How does a binder grip a surface where leucines and valines lie among charged side chains and a strand offers backbone groups for hydrogen bonding? It has to cover the nonpolar patches without leaving polar groups buried and unpaired. That is the problem posed by this site on TusB, a sulfurtransferase complex subunit from Oceanospirillales.

Target sequence: MTTLHTINKPSQSSPALSYAQSALLPGDTLLFIEDGVFSLIENSQSCDIIKTLHDQHAITALLPDVRARGLNNRLPEWVTLVDYDRFVELTETHAKTLSWT

Starting nanobody (VHH): QLQLVESGGGLVQAGGSMRLSCAASGTSSYEIDGWHRQAPGKQRELVARIEVELTKYDDSVKGRFTISRDNTKNTVYLQMNSLKVEDTAVYYCAARDWRRVPPGGAEDYWGQGTQVTVSS

Computed backbone of the complex, before any changes:
């Protein structure tokens, strides 16, 4: 049984990432949406922390939100980009979805 | 079982154009996500990548090469314009499961490659 964790706030303004991190179980996926995508900027402190989670968890970001913030070329290649169709597939393949704000 | 078939390679004069195609036969969650090339005596290097609609290019091909996807069939193209002798290489397409359910990963499947030779 796996959980999809959505994170819509950057670590500079919210503990959402740290709370999600403490709740992660094997097979869980992180999805960064809205302003949460700022945590994934390459070479940032938050990105370095998130990279350590990638060994055991899929790390994904909603492409419309990335694009809207001008970040198309600023995320590391190990972050999986998803459109809305892929987002729906993630919700269908995980038993539940938790939103962290 | 996924099979990747590259086509479109061959001999072309410098300054010319060529379009490569990569088609996947089979299923499903695997997507062709880019082109790589390997010149004689060199390591395989990324040429172009496409994820969803986001494209990235090696600096040596920016402005000359365009990667695109036909969403109605699992096919990816590489349009190569203003070709140079240094573009001579075997071109490989690659595919992977976009979900990358742990462990996450590199490209899982490669085509057999298609030779592109640019003559002066």
């Amino acid at each position: 049984m796996t959980t999809l964790h959505t994170i819509n706030k950057p670590s500079q303004s919210s503990p959402a990432l740290s709370y999600a991190q403490s709740a992660l179980l094997p097979g869980d996926t992180l999805l960064f949406i809205e302003d949460g995508v700022f945590s994934l900027i390459e070479n940032s402190q938050s990105c370095d922390i998130i990279k350590t989670l990638h060994d055991q968890h899929a790390i994904t970001a909603l492409l419309p939100d990335v694009r809207a913030r001008g970040l198309n070329n600023r995320l590391p290649e190990w972050v999986t980009l998803v459109d809305y169709d892929r987002f729906v597939e993630l919700t269908e393949t995980h038993a539940k979805t938790l939103s962290w704000t | 079982q996924l099979q990747l078939v590259e086509s479109g390679g061959g001999l072309v004069q410098a300054g010319g154009s060529m379009r490569l195609s990569c088609a996947a036969s089979g299923t499903s969650s695997y997507e062709i996500d880019g082109w790589h090339r390997q010149a004689p005596g060199k390591q395989r290097e990324l040429v172009a990548r496409i994820e969803v609609e986001l494209t990235k290019y090696d600096d040596s091909v920016k402005g000359r090469f365009t990667i695109s996807r036909d969403n109605t069939k699992n096919t990816v193209y590489l349009q190569m314009n203003s070709l140079k002798v240094e573009d001579t290489a075997v071109y490989y397409c690659a595919a992977r499961d976009w979900r990358r359910v742990p462990p996450g990963g590199a490209e899982d499947y490669w085509g057999q490659g298609t030779q592109v030779t640019v003559s002066s």

Every structure and every verdict on binding here comes from computation rather than experiment. Residues are numbered sequentially along each chain, not by an antibody scheme.

In the starting model, the binder's CDR2, including E51 through L54, lies against target L81 and its surroundings. E31 in CDR1 pairs with target R86. In CDR3, W98 rests beside that same arginine, R99 pairs with target E89, and R100 hydrogen-bonds to target T80. Each design alters the parent sequence, meaning the best binder so far, and is compared with it.

## Design 1: E51H/W98R

Problem: What happens with E51H/W98R, which puts histidine in CDR2 and arginine in CDR3?

Solution: The design ranks worse and is set aside. In the parent sequence, E51 hydrogen-bonds to the backbone of target L81, while W98 lies against target V82, R86 and E89. The variant has no reliable pose. An arginine near target R86 may be repelled, but either change could be responsible.

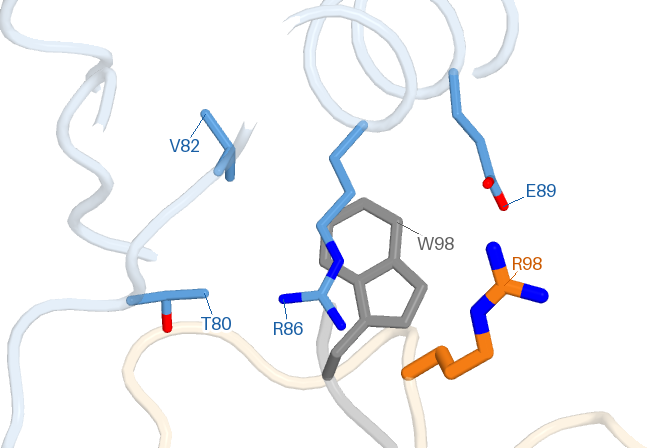
W98R is laid onto the parent's pose, with the old side chain gray, the new one orange, and target T80, V82, R86 and E89 blue. Each close-up shows one of several predicted models, with close polar atoms joined by dashes; the text goes by what most predictions agree on, which may be fewer bonds.

## Design 2: V52K/L54V

Problem: How does CDR2 respond to V52K/L54V, which adds a charge and shortens a side chain?

Solution: Computed binding goes down, so the parent sequence stays. Its V52 touches target L63, D83 and R86, and its L54 touches target N72 and L81. The new residues cannot be placed with confidence, though lysine plausibly sits badly between a leucine and an arginine.

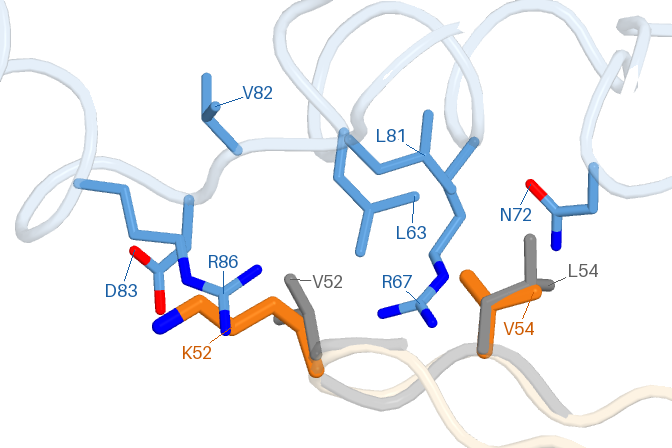
V52K/L54V is overlaid on the parent's pose near target L63, N72, L81 and R86.

## Design 3: R49N/E51Y

Problem: Suppose R49N/E51Y replaces two CDR2 charges with neutral polar groups. What follows?

Solution: The pair is predicted to be damaging and is dropped. Binder R49 only grazes target E77, whereas E51 bonds to the target backbone at L81. That casts suspicion on the bulky tyrosine, although the variant's contacts are uncertain.

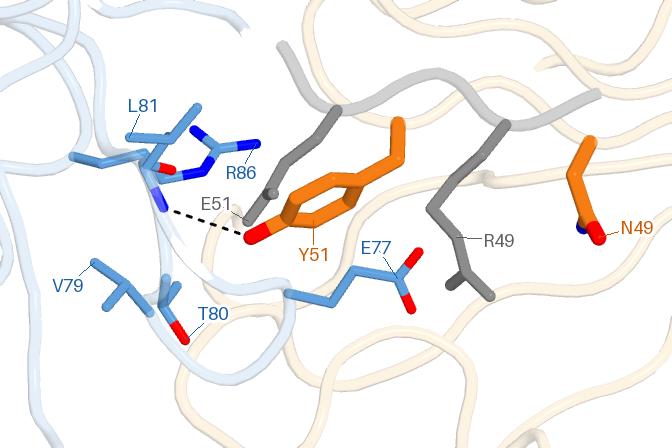
R49N/E51Y is shown with target E77, V79, T80 and L81.

## Design 4: R49Y/E51L

Problem: What about a more hydrophobic pair at the same positions, R49Y/E51L?

Solution: This also ranks worse than the parent sequence, which is retained. No dependable pose emerges. Leucine could in principle touch target L81 as E51 does, but its side chain cannot hydrogen-bond to the strand. Any effect of tyrosine near target E77 cannot be separated out.

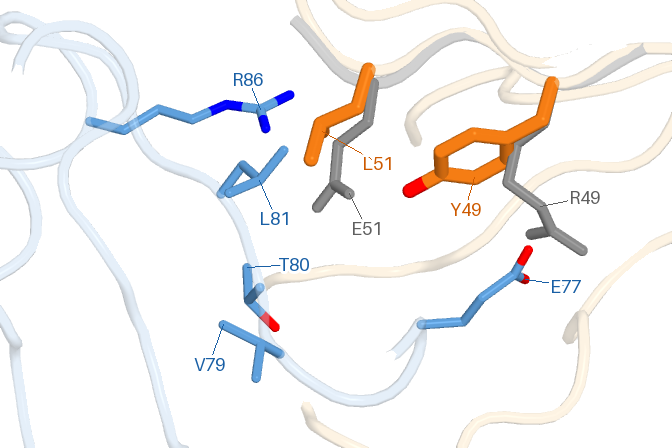
R49Y/E51L is superimposed on the parent's pose beside target E77, V79 and L81.

## Design 5: E31L/W98Y

Problem: Where does E31L/W98Y lead, with leucine in CDR1 and a smaller aromatic in CDR3?

Solution: The modelled interaction gets weaker, and neither change is kept. Leucine cannot reproduce the salt bridge from binder E31 to target R86, and tyrosine offers less surface than W98 to target V82, R86 and E89. Both explanations are inferences, since the pose is unresolved.

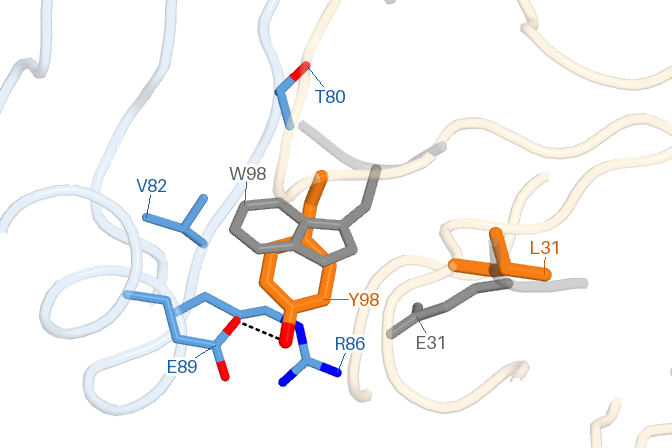
E31L/W98Y appears with target T80, V82, R86 and E89.

## Design 6: W98E/P102M

Problem: How does CDR3 fare with W98E/P102M, which trades two rings for flexible side chains?

Solution: Computed binding falls, leaving the parent sequence in place. Glutamate might seem a partner for target R86, but it gives up the broad face of W98, and no convincing pose results. Binder P102 only brushes target Q56, although replacing it could loosen the loop.

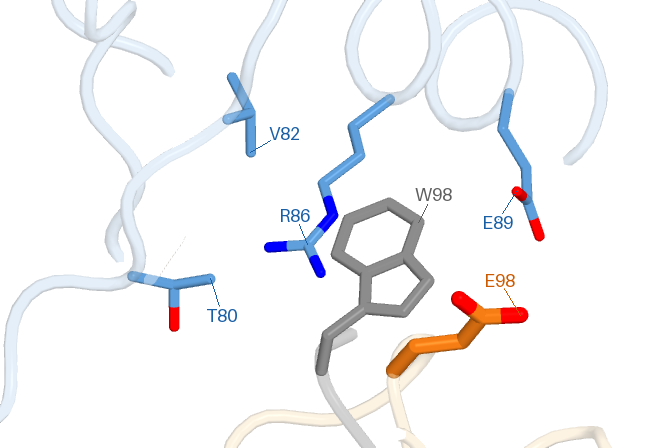
W98E is laid onto the parent's pose near target V82, R86 and E89.

## Design 7: V52F/E53D

Problem: V52F/E53D enlarges one CDR2 side chain and shortens the next. Which way does the ranking go?

Solution: The design ranks better and becomes the parent sequence. F52 keeps valine's contacts with target L63, D83 and R86 and also reaches L81 and V82, while binder L54 loses touch with target L81. D53 preserves the salt bridge to target R67. Fuller coverage of the nonpolar patch is a likely reason, but neither change is tested alone.

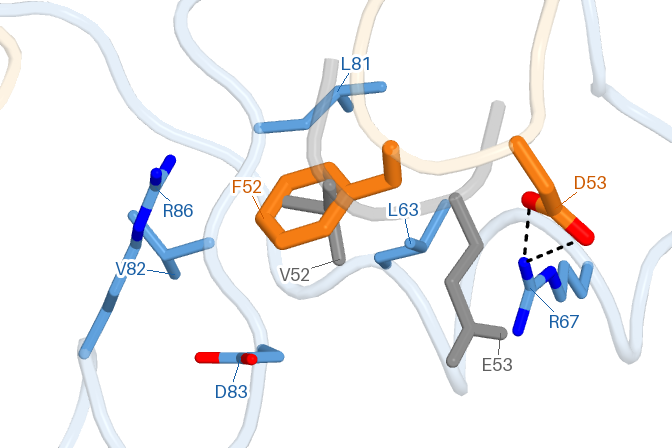
V52F/E53D is shown among target L63, R67, L81, V82, D83 and R86.

## Design 8: T55D/G104E

Problem: What comes of adding acids to CDR2 and CDR3 through T55D/G104E?

Solution: The modelled interaction gets far weaker, and the design is discarded. Binder T55 and G104 only skim target N73 and D55, respectively, and the variant cannot be positioned reliably, so contacts do not explain the size of the loss. Repulsion from acidic target residues is one possibility.

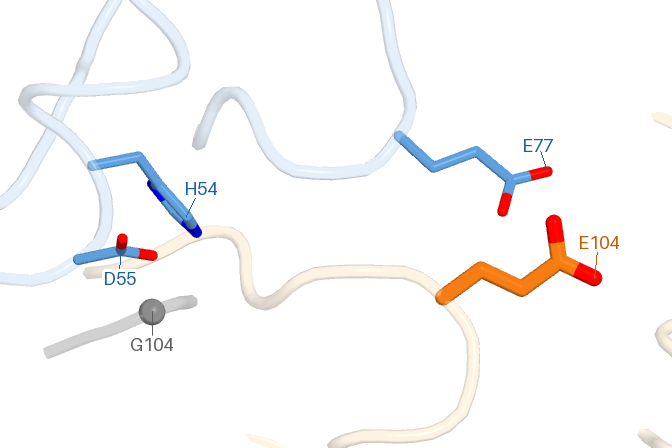
G104E is overlaid on the parent's pose near target H54, D55 and E77.

## Design 9: R96Y/G104S

Problem: What does R96Y/G104S do by placing hydroxyl-bearing side chains in CDR3?

Solution: It is predicted to be tolerated, ranking about level, so the parent sequence stands. Binder R96 has only marginal contact with target E77 and T80, as G104 does with target D55, and neither replacement engages TusB steadily. Elsewhere, binder W98 gains target T80 while E51 loses its backbone hydrogen bond, shifts that may offset each other.

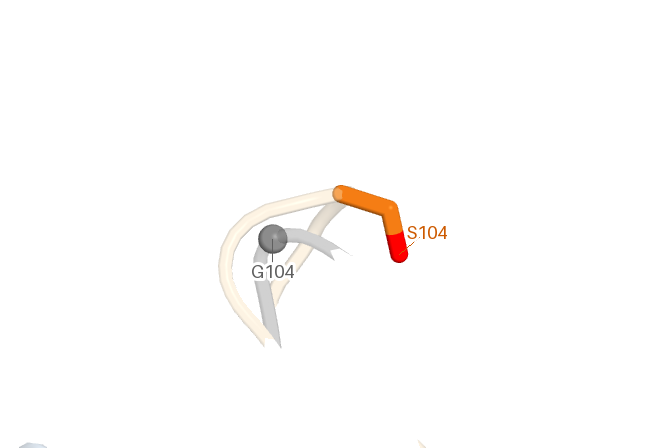
G104S is shown with the parent laid onto the new pose and no target residue close enough to draw.

## Design 10: E51Q

Problem: How much does it matter when E51Q turns a CDR2 acid into its amide?

Solution: Computed binding goes up sharply, making this the new parent sequence. Q51 hydrogen-bonds to the backbone of target V79 as well as L81, and still rests against L81. Glutamate's side chain normally only accepts hydrogen bonds, whereas an amide also donates, which probably suits a strand presenting both NH and carbonyl groups. Nearby, binder L54 gains contact with target L63 and L81, and binder K56 bonds to the backbone of target L75.

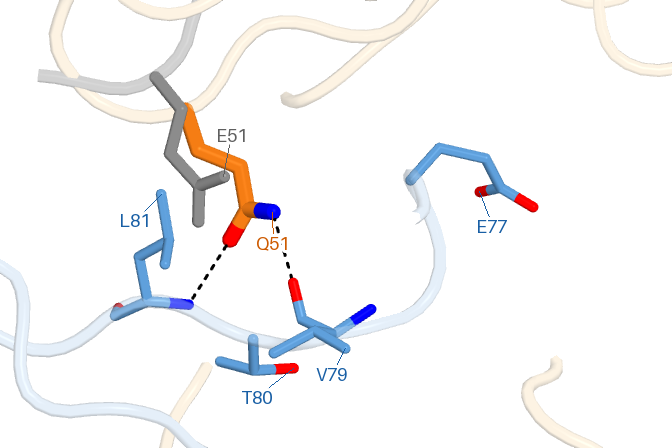
E51Q is shown beside target E77, V79, T80 and L81.

## Design 11: F52Y/G105P

Problem: F52Y/G105P adds a hydroxyl in CDR2 and a proline in CDR3. What is the effect?

Solution: The ranking is essentially unchanged, and the pair is not adopted. Y52 retains the contacts of F52 and adds hydrogen bonds to target R86 and the backbone of D83, while binder L54 loses target L81. P105, like glycine, hardly meets target H54. The new bonds may only repay the cost of taking the hydroxyl out of water.

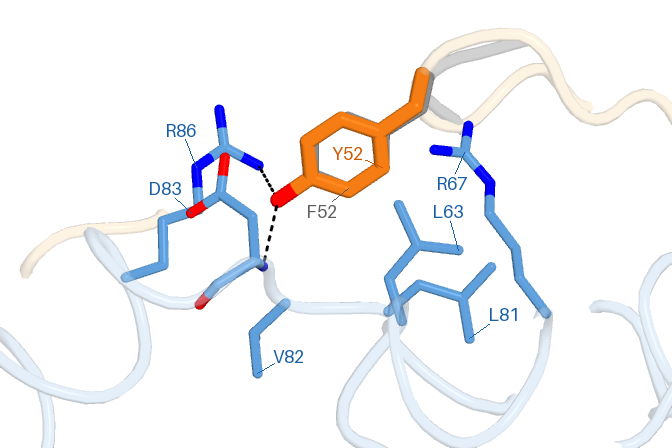
F52Y appears among target L63, L81, V82, D83 and R86.

## Design 12: F52M/W98D

Problem: What if F52M/W98D replaces aromatics in both CDR2 and CDR3?

Solution: The pair is predicted to be severely damaging and is rejected. M52 still touches target L63, L81 and V82 but loses D83 and R86. D98 gives up tryptophan's packing against target V82, R86, E89 and L90, leaving a backbone hydrogen bond to R86. Binder E31 also loses its salt bridge, so disruption around target R86 plausibly contributes.

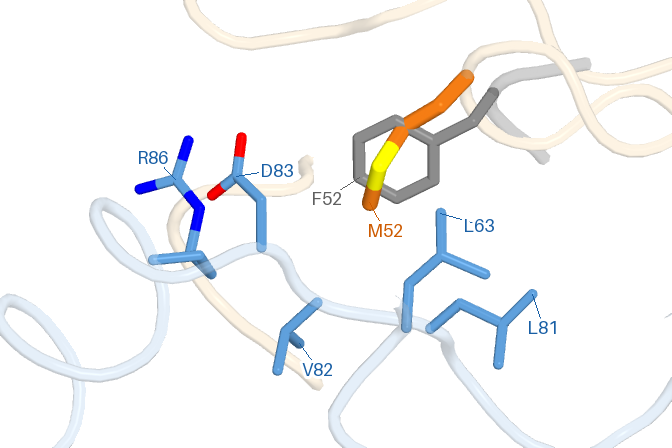
F52M is shown with target L63, L81, V82, D83 and R86.

## Design 13: Q51W

Problem: How does a large aromatic perform in CDR2 when Q51W is made alone?

Solution: It ranks far worse, so Q51 stays. Tryptophan lies against target E77 and L81 but loses the backbone hydrogen bonds to V79 and L81. Binder L54 and K56 also stop packing against target L81 and E77, respectively. Bulk seems a poor substitute for matching the strand's polar groups.

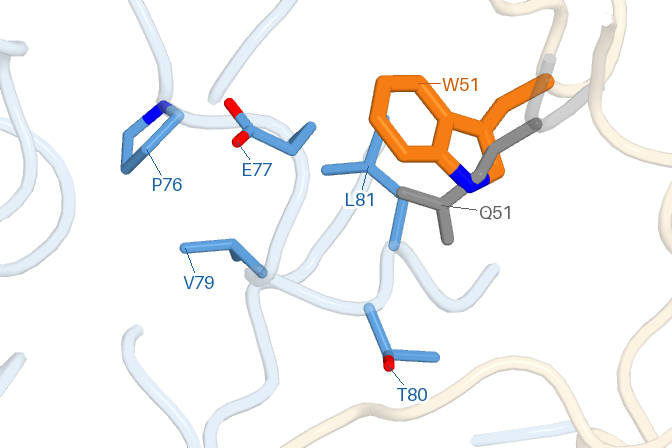
Q51W is shown beside target P76, E77, V79, T80 and L81.

## Design 14: L54V/V101I

Problem: L54V/V101I removes a carbon in CDR2 and adds one in CDR3. What results?

Solution: The pair is predicted to be advantageous and joins the parent sequence. V54 keeps target N72 and L81 but releases L63. I101 keeps target H57 and exchanges A58 for G27, while binder P103 settles against target H54. A better seated CDR3 could explain the gain, though neither change is isolated. L54V also occurs in design 2, which hints that lysine is the trouble there.

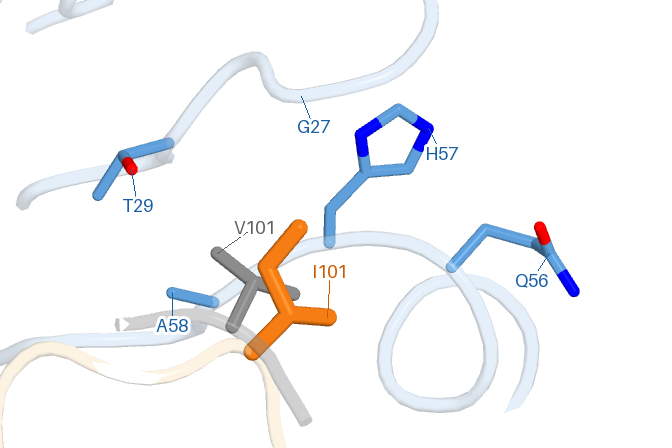
V101I appears with target G27, T29, Q56, H57 and A58.

## Design 15: W98Y/P103L

Problem: What happens when W98Y/P103L redistributes bulk along CDR3?

Solution: The modelled interaction gets weaker, and the parent sequence holds. Y98 touches target T80 and R86, losing tryptophan's reach to V82, E89 and L90. L103 meets target Q56, H57 and A58 in place of H54, and binder I101 gains target T60, T80 and L90. These additions apparently fail to make up for what is lost.

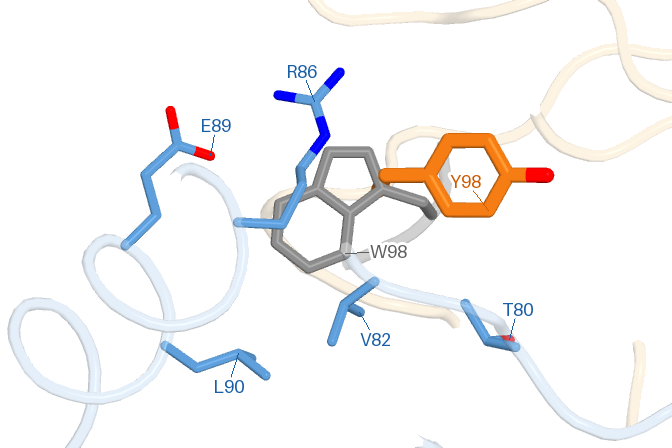
W98Y is shown with target T80, V82, R86, E89 and L90.

## Design 16: F52I/P102M

Problem: How does F52I/P102M compare, with a branched side chain in CDR2 and methionine in CDR3?

Solution: Computed binding goes down, so neither change carries forward. I52 keeps target L63, V82, D83 and R86 but misses L81. Binder position 102 stays peripheral, moving from target H54 and D55 toward A58. Although binder V54 and I101 gain contacts, L46, R49 and K56 all stop packing against target E77. The ring at 52 may help seat the whole binder, but the lost proline could also matter.

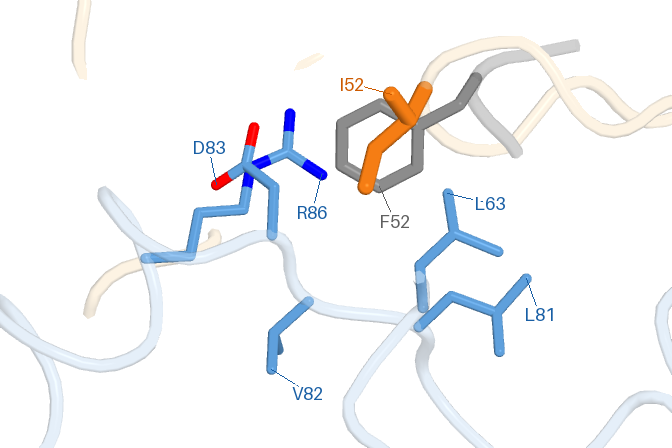
F52I is shown among target L63, L81, V82, D83 and R86.

## Design 17: T55S

Problem: What does removing a CDR2 methyl group with T55S do?

Solution: Computed binding holds about steady, and T55 is retained. Either residue only grazes target N73. Binder K56, I101 and P103 gain contacts with target N73, T80 and Q56, respectively, while W98 loses target V82 and L90 and P103 loses target H54. These shifts seem to balance.

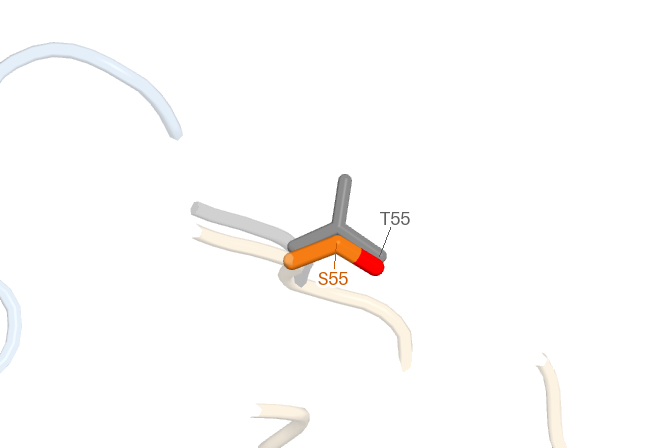
T55S is shown with no target residue near enough to draw.

## What the target wants

The best overall is design 14, which carries E51Q/V52F/E53D/L54V/V101I and ranks far better than the start. Its predicted interface is moderately confident.

Final sequence: QLQLVESGGGLVQAGGSMRLSCAASGTSSYEIDGWHRQAPGKQRELVARIQFDVTKYDDSVKGRFTISRDNTKNTVYLQMNSLKVEDTAVYYCAARDWRRIPPGGAEDYWGQGTQVTVSS

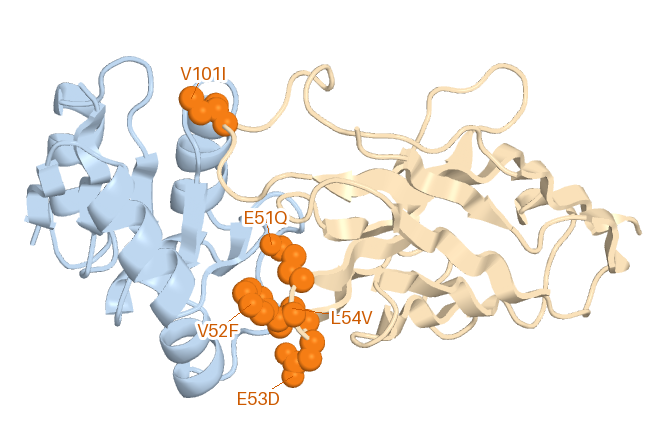
The final complex shows the target in pale blue and the binder in pale orange, with side chains that differ from the start as orange spheres.

The predictions favor an amide at binder position 51, paired with the backbone of target V79 and L81. This is the clearest lesson, because single changes isolate it. They also favor phenylalanine or tyrosine at 52, over target L63, L81 and V82, and tryptophan at 98, across target V82, R86, E89 and L90. Both preferences rest on paired changes, as does the support for aliphatic V54 and I101.

Around this core, the best model has salt bridges from binder E31, R49, D53, K56 and R99 to target R86, E77, R67, E42 and E89, respectively. The predictions argue against bulky or nonpolar replacements at binder position 51, giving up the ring at 52, replacing W98, and adding acids at 55 and 104 together. They favor a binder that covers the nonpolar patches with aromatic rings and gives the strand's backbone a matching polar partner.